Scientist: The target is a cysteine-rich CPCC domain-containing protein from Micromonosporaceae: MPIGECHGRLASVIEQSLDCCPCCAYRTGCTTCPVCFWTDDGQRDADAGAVAGGPNGDISLSDAQLNFAIYGASHPRYVDVVRPPRSDELP

The starting nanobody is: DVQLVESGGGLVQPGGSLRLSCAASGFSVGETNMGWFRQAPGKEREFIGAIFPVGDRIYYAVSEKGRFTISRDNSKNTLYLQMNSLRPEDTAVYYCAADEDRYTPRFRPEDIDYWGQGTLVTVSS

Computed backbone of the complex, before any changes:
Amino acid sequence: MPIGECHGRLASVIEQSLDCCPCCAYRTGCTTCPVCFWTDDGQRDADAGAVAGGPNGDISLSDAQLNFAIYGASHPRYVDVVRPPRSDELP
Amino acid sequence: DVQLVESGGGLVQPGGSLRLSCAASGFSVGETNMGWFRQAPGKEREFIGAIFPVGDRIYYAVSEKGRFTISRDNSKNTLYLQMNSLRPEDTAVYYCAADEDRYTPRFRPEDIDYWGQGTLVTVSS
């Protein structure tokens, strides 16, 4: 099954309680963001330097944010699996 | 046509502050991925941070630890870098950079579309 089912979850055009990826800030509303491939582990700005050791491995949110700015993905290994945001994912 | 002109560099004592400016022409700062790099003697250009106009996202290199702030003024078509608590290791030529991929930043030096000429910052007692 495709990992990218998140697009279907964004049926509401305006839903402020969701859903910006903490790494890339696009409104992807997904566990694993299709735009940057960060998996939401609950980290936010306050603990962005911590390495949780889950699906993101040894990467903190801060590392992922920097990687996105440099490579267009949460880690260079994902540059070939991410996609640009869709128009309904823009913040 | 496209031009980036940095200014505001100079000599400053450790612990001091400087604000760098990057005046742009040929495109709108408010619609373009922009950022700052620096290059110390004998080193490669180092990413400092970038501002991504969609969603007002700003990204910083971890080494900056909140000492540097990127901002822009769309009415002046100018990008800024506020640098506080400067240290001798911040001594470098600072470059403004622009990348025309509106949605996904690519702030590796080889992917940058436009560079400024650079402005020298020297932090020394």

Colleague: All structures and binding changes here are computed, not measured.

Scientist: Numbering sequentially along each chain, what does Y59D in the nanobody's CDR2 do?

Colleague: It is predicted to bind much more weakly. Tyr59 rests against the target's helix at Gln65, Phe68 and Ala69. A short, charged aspartate may suit that partly nonpolar patch poorly, though the mutant cannot be placed reliably.

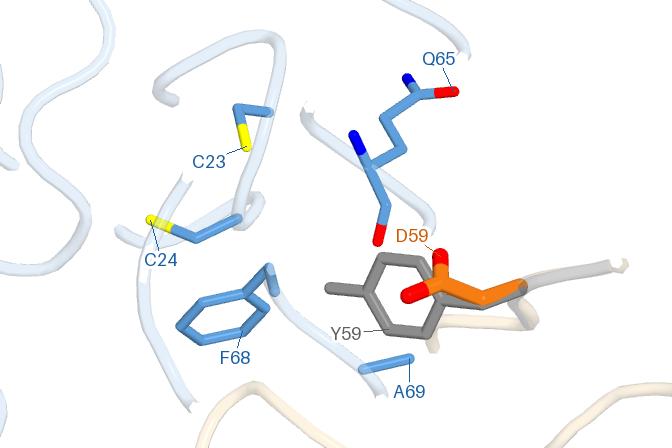
Y59D overlaid on the earlier pose, with the old side chain gray, the new one orange, and target residues including Gln65, Phe68 and Ala69 blue. The close-ups each come from a single predicted structure, whose polar contacts are dashed; a bond that most other predictions lack is treated as absent in the text.

Scientist: And Y59L?

Colleague: It also comes out far behind the start in the prediction, with no dependable binding geometry. Hydrophobicity alone apparently cannot replace tyrosine against this helix.

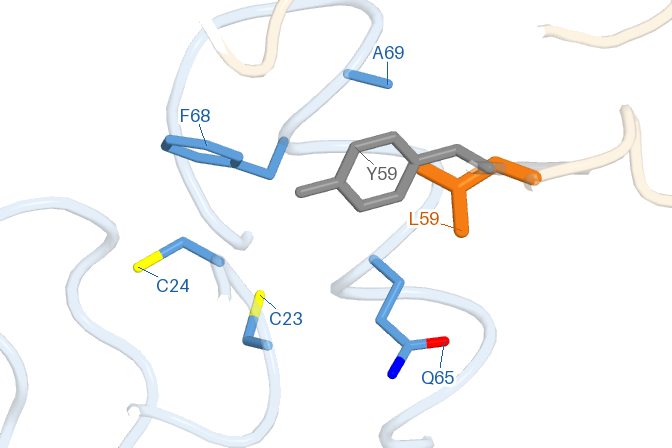
Y59L beside target Gln65, Phe68 and Ala69.

Scientist: What about P105I+F107V in CDR3?

Colleague: Predicted binding is much weaker. Pro105 lies against target Phe68 and Ala69, while Phe107 forms backbone-to-backbone hydrogen bonds with Ala69 and Ile70. Two beta-branched replacements might distort the loop, but the pose is uncertain and their effects cannot be separated.

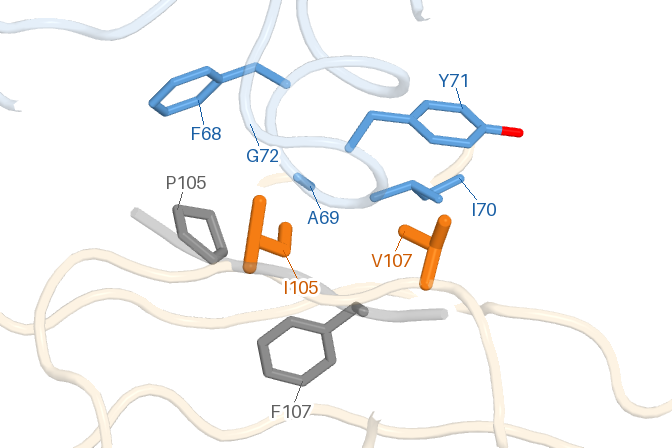
P105I+F107V overlaid on the earlier pose, near target Phe68, Ala69 and Ile70.

Scientist: How does T104H+R106F fare in the same loop?

Colleague: It falls far behind the start in the prediction. Thr104 contacts target Gly72, and Arg106 only grazes Ala69, Ile70 and Tyr71. The new rings may fit badly at the helix's end, although there is no trustworthy pose to confirm that.

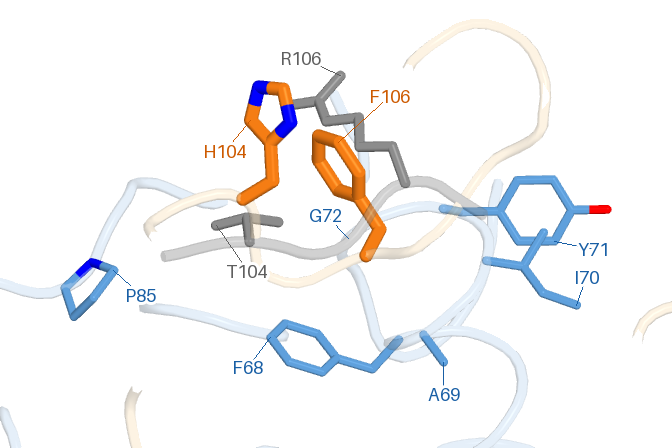
T104H+R106F overlaid on the earlier pose, near target Ile70, Tyr71 and Gly72.

Scientist: What does G55T do in CDR2?

Colleague: It is predicted to bind much more tightly and becomes the current lead. Gly55 hardly reached target Pro91, whereas threonine packs against the target loop at Ala25 and Tyr26, plausibly filling space that glycine left empty. The binder's Tyr59 also gains a hydrogen bond to the target's Cys23 backbone, while Val54 and Thr104 lose contact with target Pro91 and Gly72, respectively.

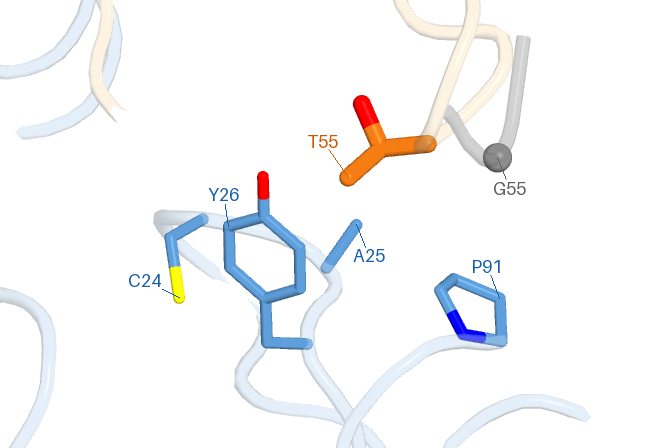
G55T beside target Ala25, Tyr26 and Pro91.

Scientist: Building on that, what about V54M+F107I?

Colleague: The prediction puts it far behind. In CDR2, methionine keeps valine's contact with target Tyr26 and adds Leu90, and binder Arg57 gains a hydrogen bond to the target's Pro22 backbone. However, Ile107 keeps only the backbone bond to target Ala69, losing Ile70. That loss may outweigh the gains, but either mutation could be responsible.

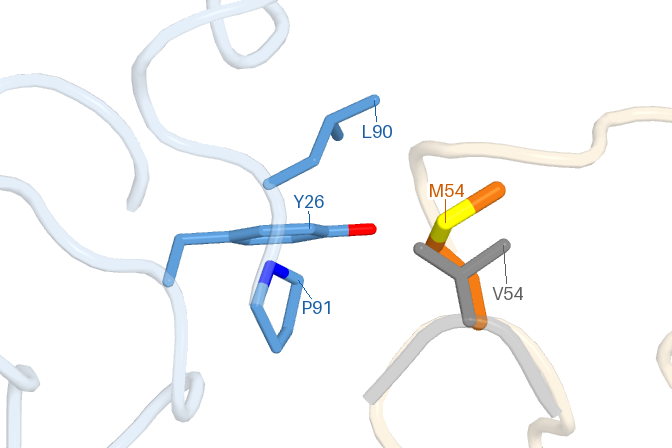
V54M beside target Tyr26, Leu90 and Pro91.

Scientist: And Y59L+F107Y?

Colleague: This mutant is expected to bind more weakly than the current lead. Tyr107 preserves both backbone bonds. Leu59 still touches target Gln65 but loses Ala69 and the hydrogen bond to Cys23, whose backbone binder Arg57 now engages. The losses suggest leucine is the problem, without proving it.

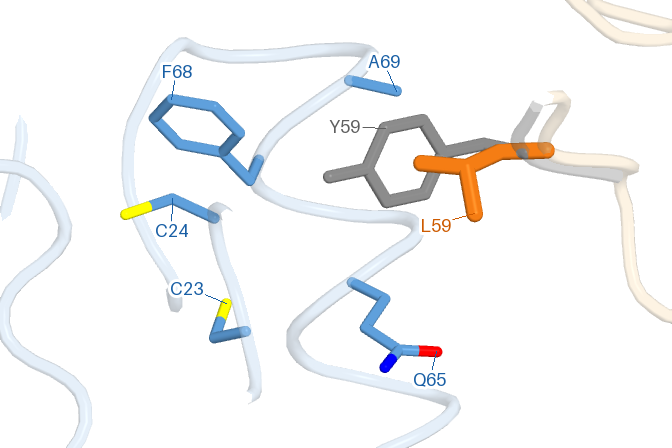
Y59L beside target Cys23, Gln65 and Ala69.

Scientist: What happens with R57L in CDR2?

Colleague: It comes out behind in the prediction. Arg57 sits against target Ala25, but the mutant docks differently, with Leu57 on Phe68 and Ala69. The long, polar arginine may help keep CDR2 facing the target's cysteine-rich loop.

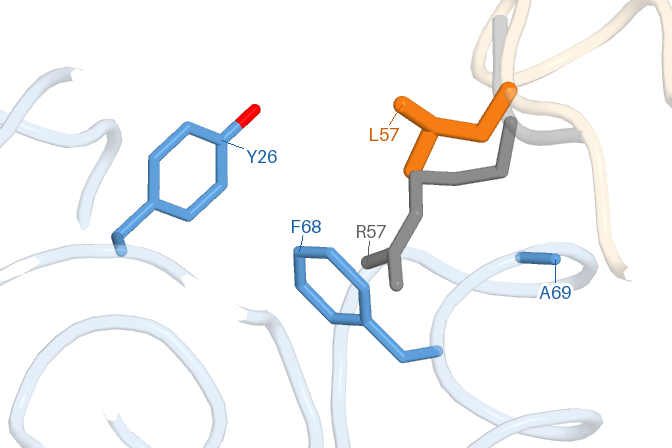
R57L with the old binder overlaid on the new pose, near target Tyr26, Phe68 and Ala69.

Scientist: How about T55G+D56S?

Colleague: Much weaker binding is predicted. Glycine gives up the packing on target Ala25 and Tyr26, and binder Tyr59 loses its bond to Cys23, although Val54 regains target Pro91. Neither aspartate nor serine at 56 makes a lasting contact, so losing threonine is the likelier cause.

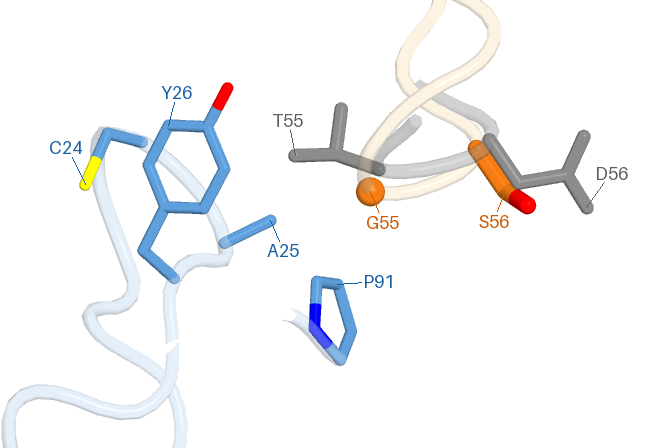
T55G+D56S near target Ala25, Tyr26 and Pro91.

Scientist: What does F107K do?

Colleague: It lands far behind the current lead in the prediction. Lysine keeps the backbone bond to target Ile70 but merely touches Ala69, and neighbouring Arg108 loses its packing on Ile70. A new bond from binder Arg57 to the target's Pro22 backbone apparently cannot compensate. The side chain at 107 seems to influence how the backbone meets the helix.

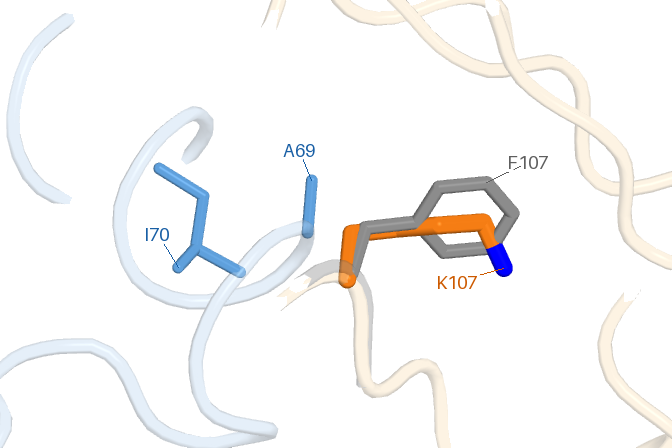
F107K beside target Ala69 and Ile70.

Scientist: And D99L in CDR3?

Colleague: That mutant is predicted to bind more tightly and becomes the current lead. Neither residue touches the target consistently, so contacts do not explain the gain. Replacing a charge with a nonpolar group might affect the loop's own shape.

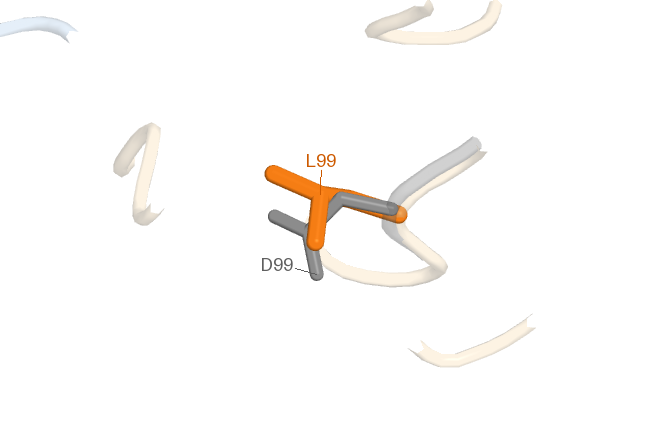
D99L, with no target residue close enough to draw.

Scientist: What about Y103R, further along CDR3?

Colleague: Predicted binding weakens. Arginine retains the backbone hydrogen bond to target Tyr26 and the contact with Pro85, but loses Leu90. Tyrosine's ring probably covers this nonpolar patch better than a flexible, charged chain.

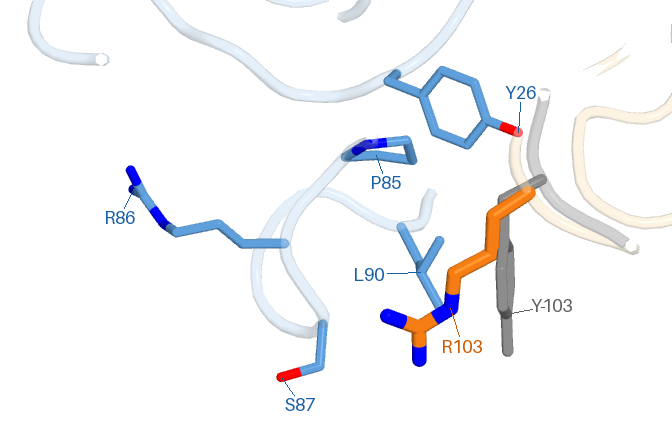
Y103R beside target Tyr26, Pro85 and Leu90.

Scientist: How does S28T+T55G compare?

Colleague: It comes out far behind in the prediction, and its placement is unreliable. Ser28 in CDR1 has no persistent target contact, whereas Thr55 packs against target Ala25 and Tyr26. Removing that side chain is again the likelier explanation.

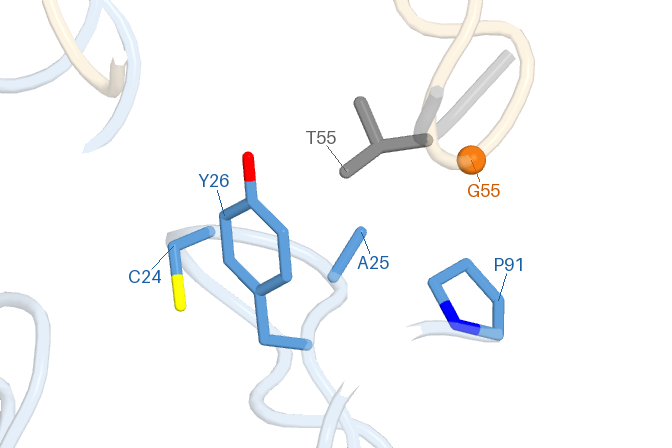
T55G beside target Ala25, Tyr26 and Pro91.

Scientist: And R106S by itself?

Colleague: It is predicted to bind much more weakly, with no convincing pose. Arg106 only brushes target Ala69, Ile70, Tyr71 and Val79, which hardly explains so large an effect. Its length or charge may support CDR3's conformation.

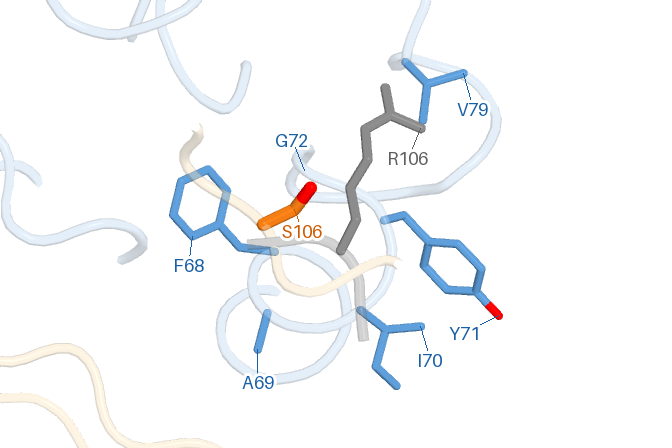
R106S near target Ala69, Ile70, Tyr71 and Val79.

Scientist: What happens with F52V+Y59N in CDR2?

Colleague: The pair comes out ahead in the prediction and joins the current lead. Val52 loses phenylalanine's contact with target Ala69. Asn59 touches Ala69 but lacks tyrosine's contact with Gln65 and bond to Cys23. Those losses do not explain the gain. Perhaps two smaller side chains let the loop settle better, but neither can be credited alone.

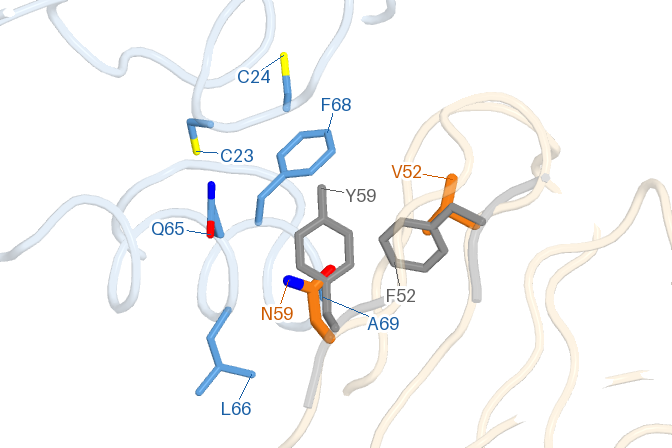
F52V+Y59N near target Cys23, Gln65 and Ala69.

Scientist: What about R57Y+F107W?

Colleague: Binding is predicted to be far weaker. In the current lead, Arg57 hydrogen-bonds to the target backbone at Pro22 and Cys23 and touches Ala25, while Phe107 makes its backbone bonds and rests on target Ala69. Tyrosine may fail to replace arginine's donors, or tryptophan may crowd the helix. The mutant's pose is too uncertain to tell.

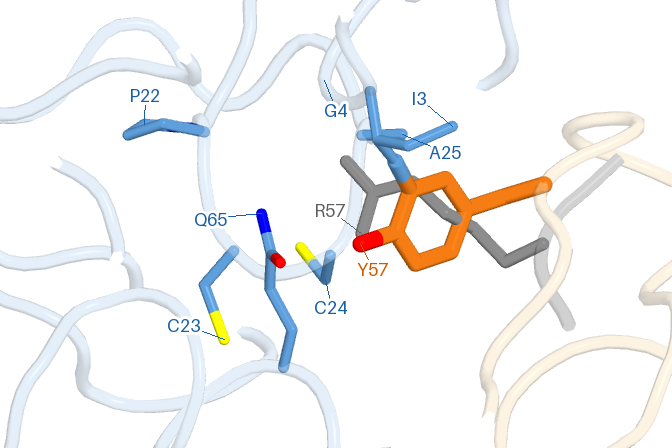
R57Y beside target Pro22, Cys23 and Ala25.

Scientist: And F107L?

Colleague: It trails the current lead in the prediction. Leucine preserves the backbone bonds to target Ala69 and Ile70 but loses the packing on Ala69, suggesting that phenylalanine contributes more than backbone positioning.

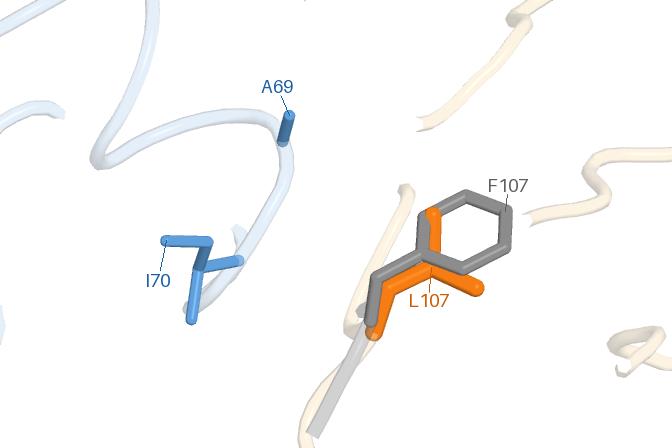
F107L beside target Ala69 and Ile70.

Scientist: How does T55G+P105V fare?

Colleague: It is expected to bind much more weakly and has no well-defined pose. It removes Thr55, which contacts target Ala25 and Tyr26, and Pro105, which lies on Phe68 and Ala69 and now shares a backbone hydrogen bond with Gly72. Both loops may become more flexible, though the contributions cannot be separated.

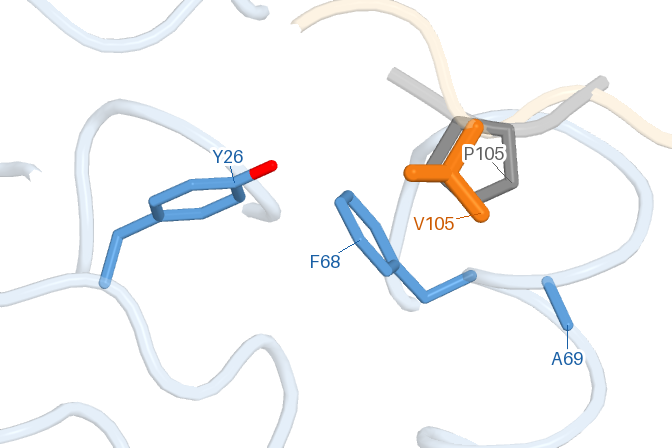
P105V near target Tyr26, Phe68 and Ala69.

Scientist: What does R108K do in CDR3?

Colleague: Predicted binding is essentially unchanged, so the current lead keeps arginine. Both residues lie against target Ile70 and Tyr71, presumably through their similar aliphatic stems.

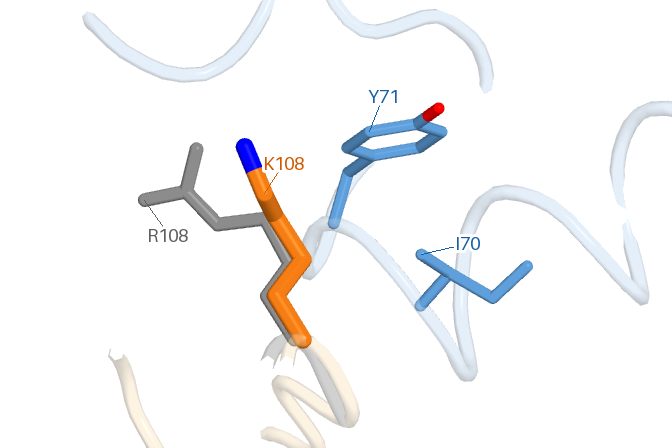
R108K beside target Ile70 and Tyr71.

Scientist: Which design is best overall?

Colleague: The one carrying F52V+G55T+Y59N+D99L, which is predicted to bind much more tightly than the start and has a confidently modelled interface: DVQLVESGGGLVQPGGSLRLSCAASGFSVGETNMGWFRQAPGKEREFIGAIVPVTDRINYAVSEKGRFTISRDNSKNTLYLQMNSLRPEDTAVYYCAALEDRYTPRFRPEDIDYWGQGTLVTVSS

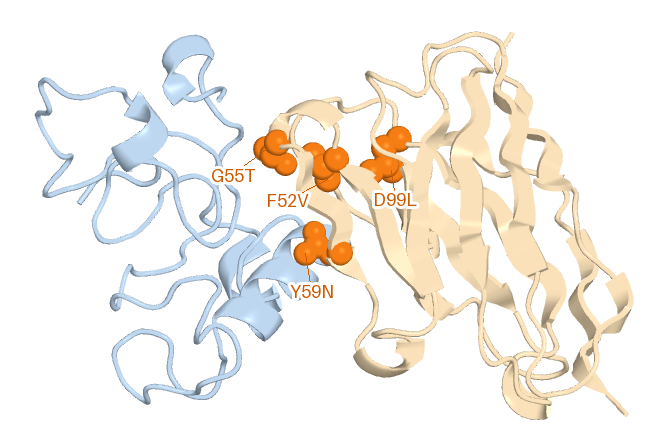
The final complex, with the target pale blue, the binder pale orange and side chains that differ from the start as orange spheres.

Scientist: What does this target want from a binder?

Colleague: The predictions favor CDR2 against the target loop from Pro22 to Tyr26, with threonine's small packing side chain at 55 and arginine's hydrogen-bond donors at 57. They also favor an aromatic Tyr103 over target Pro85 and Leu90.

Along the target helix, they favor the binder's rigid Pro105 and a Phe107 that combines backbone bonds with packing, supported by framework Phe47 on target Leu66 and Ile70. Either arginine or lysine serves at 108. Arg106, Leu99 and the pairing of Val52 with Asn59 are preferred too, for reasons the contacts leave open.

They argue against glycine at 55, leucine at 57, aspartate or leucine at 59 alongside Phe52, arginine at 103, serine at 106, and lysine or leucine at 107.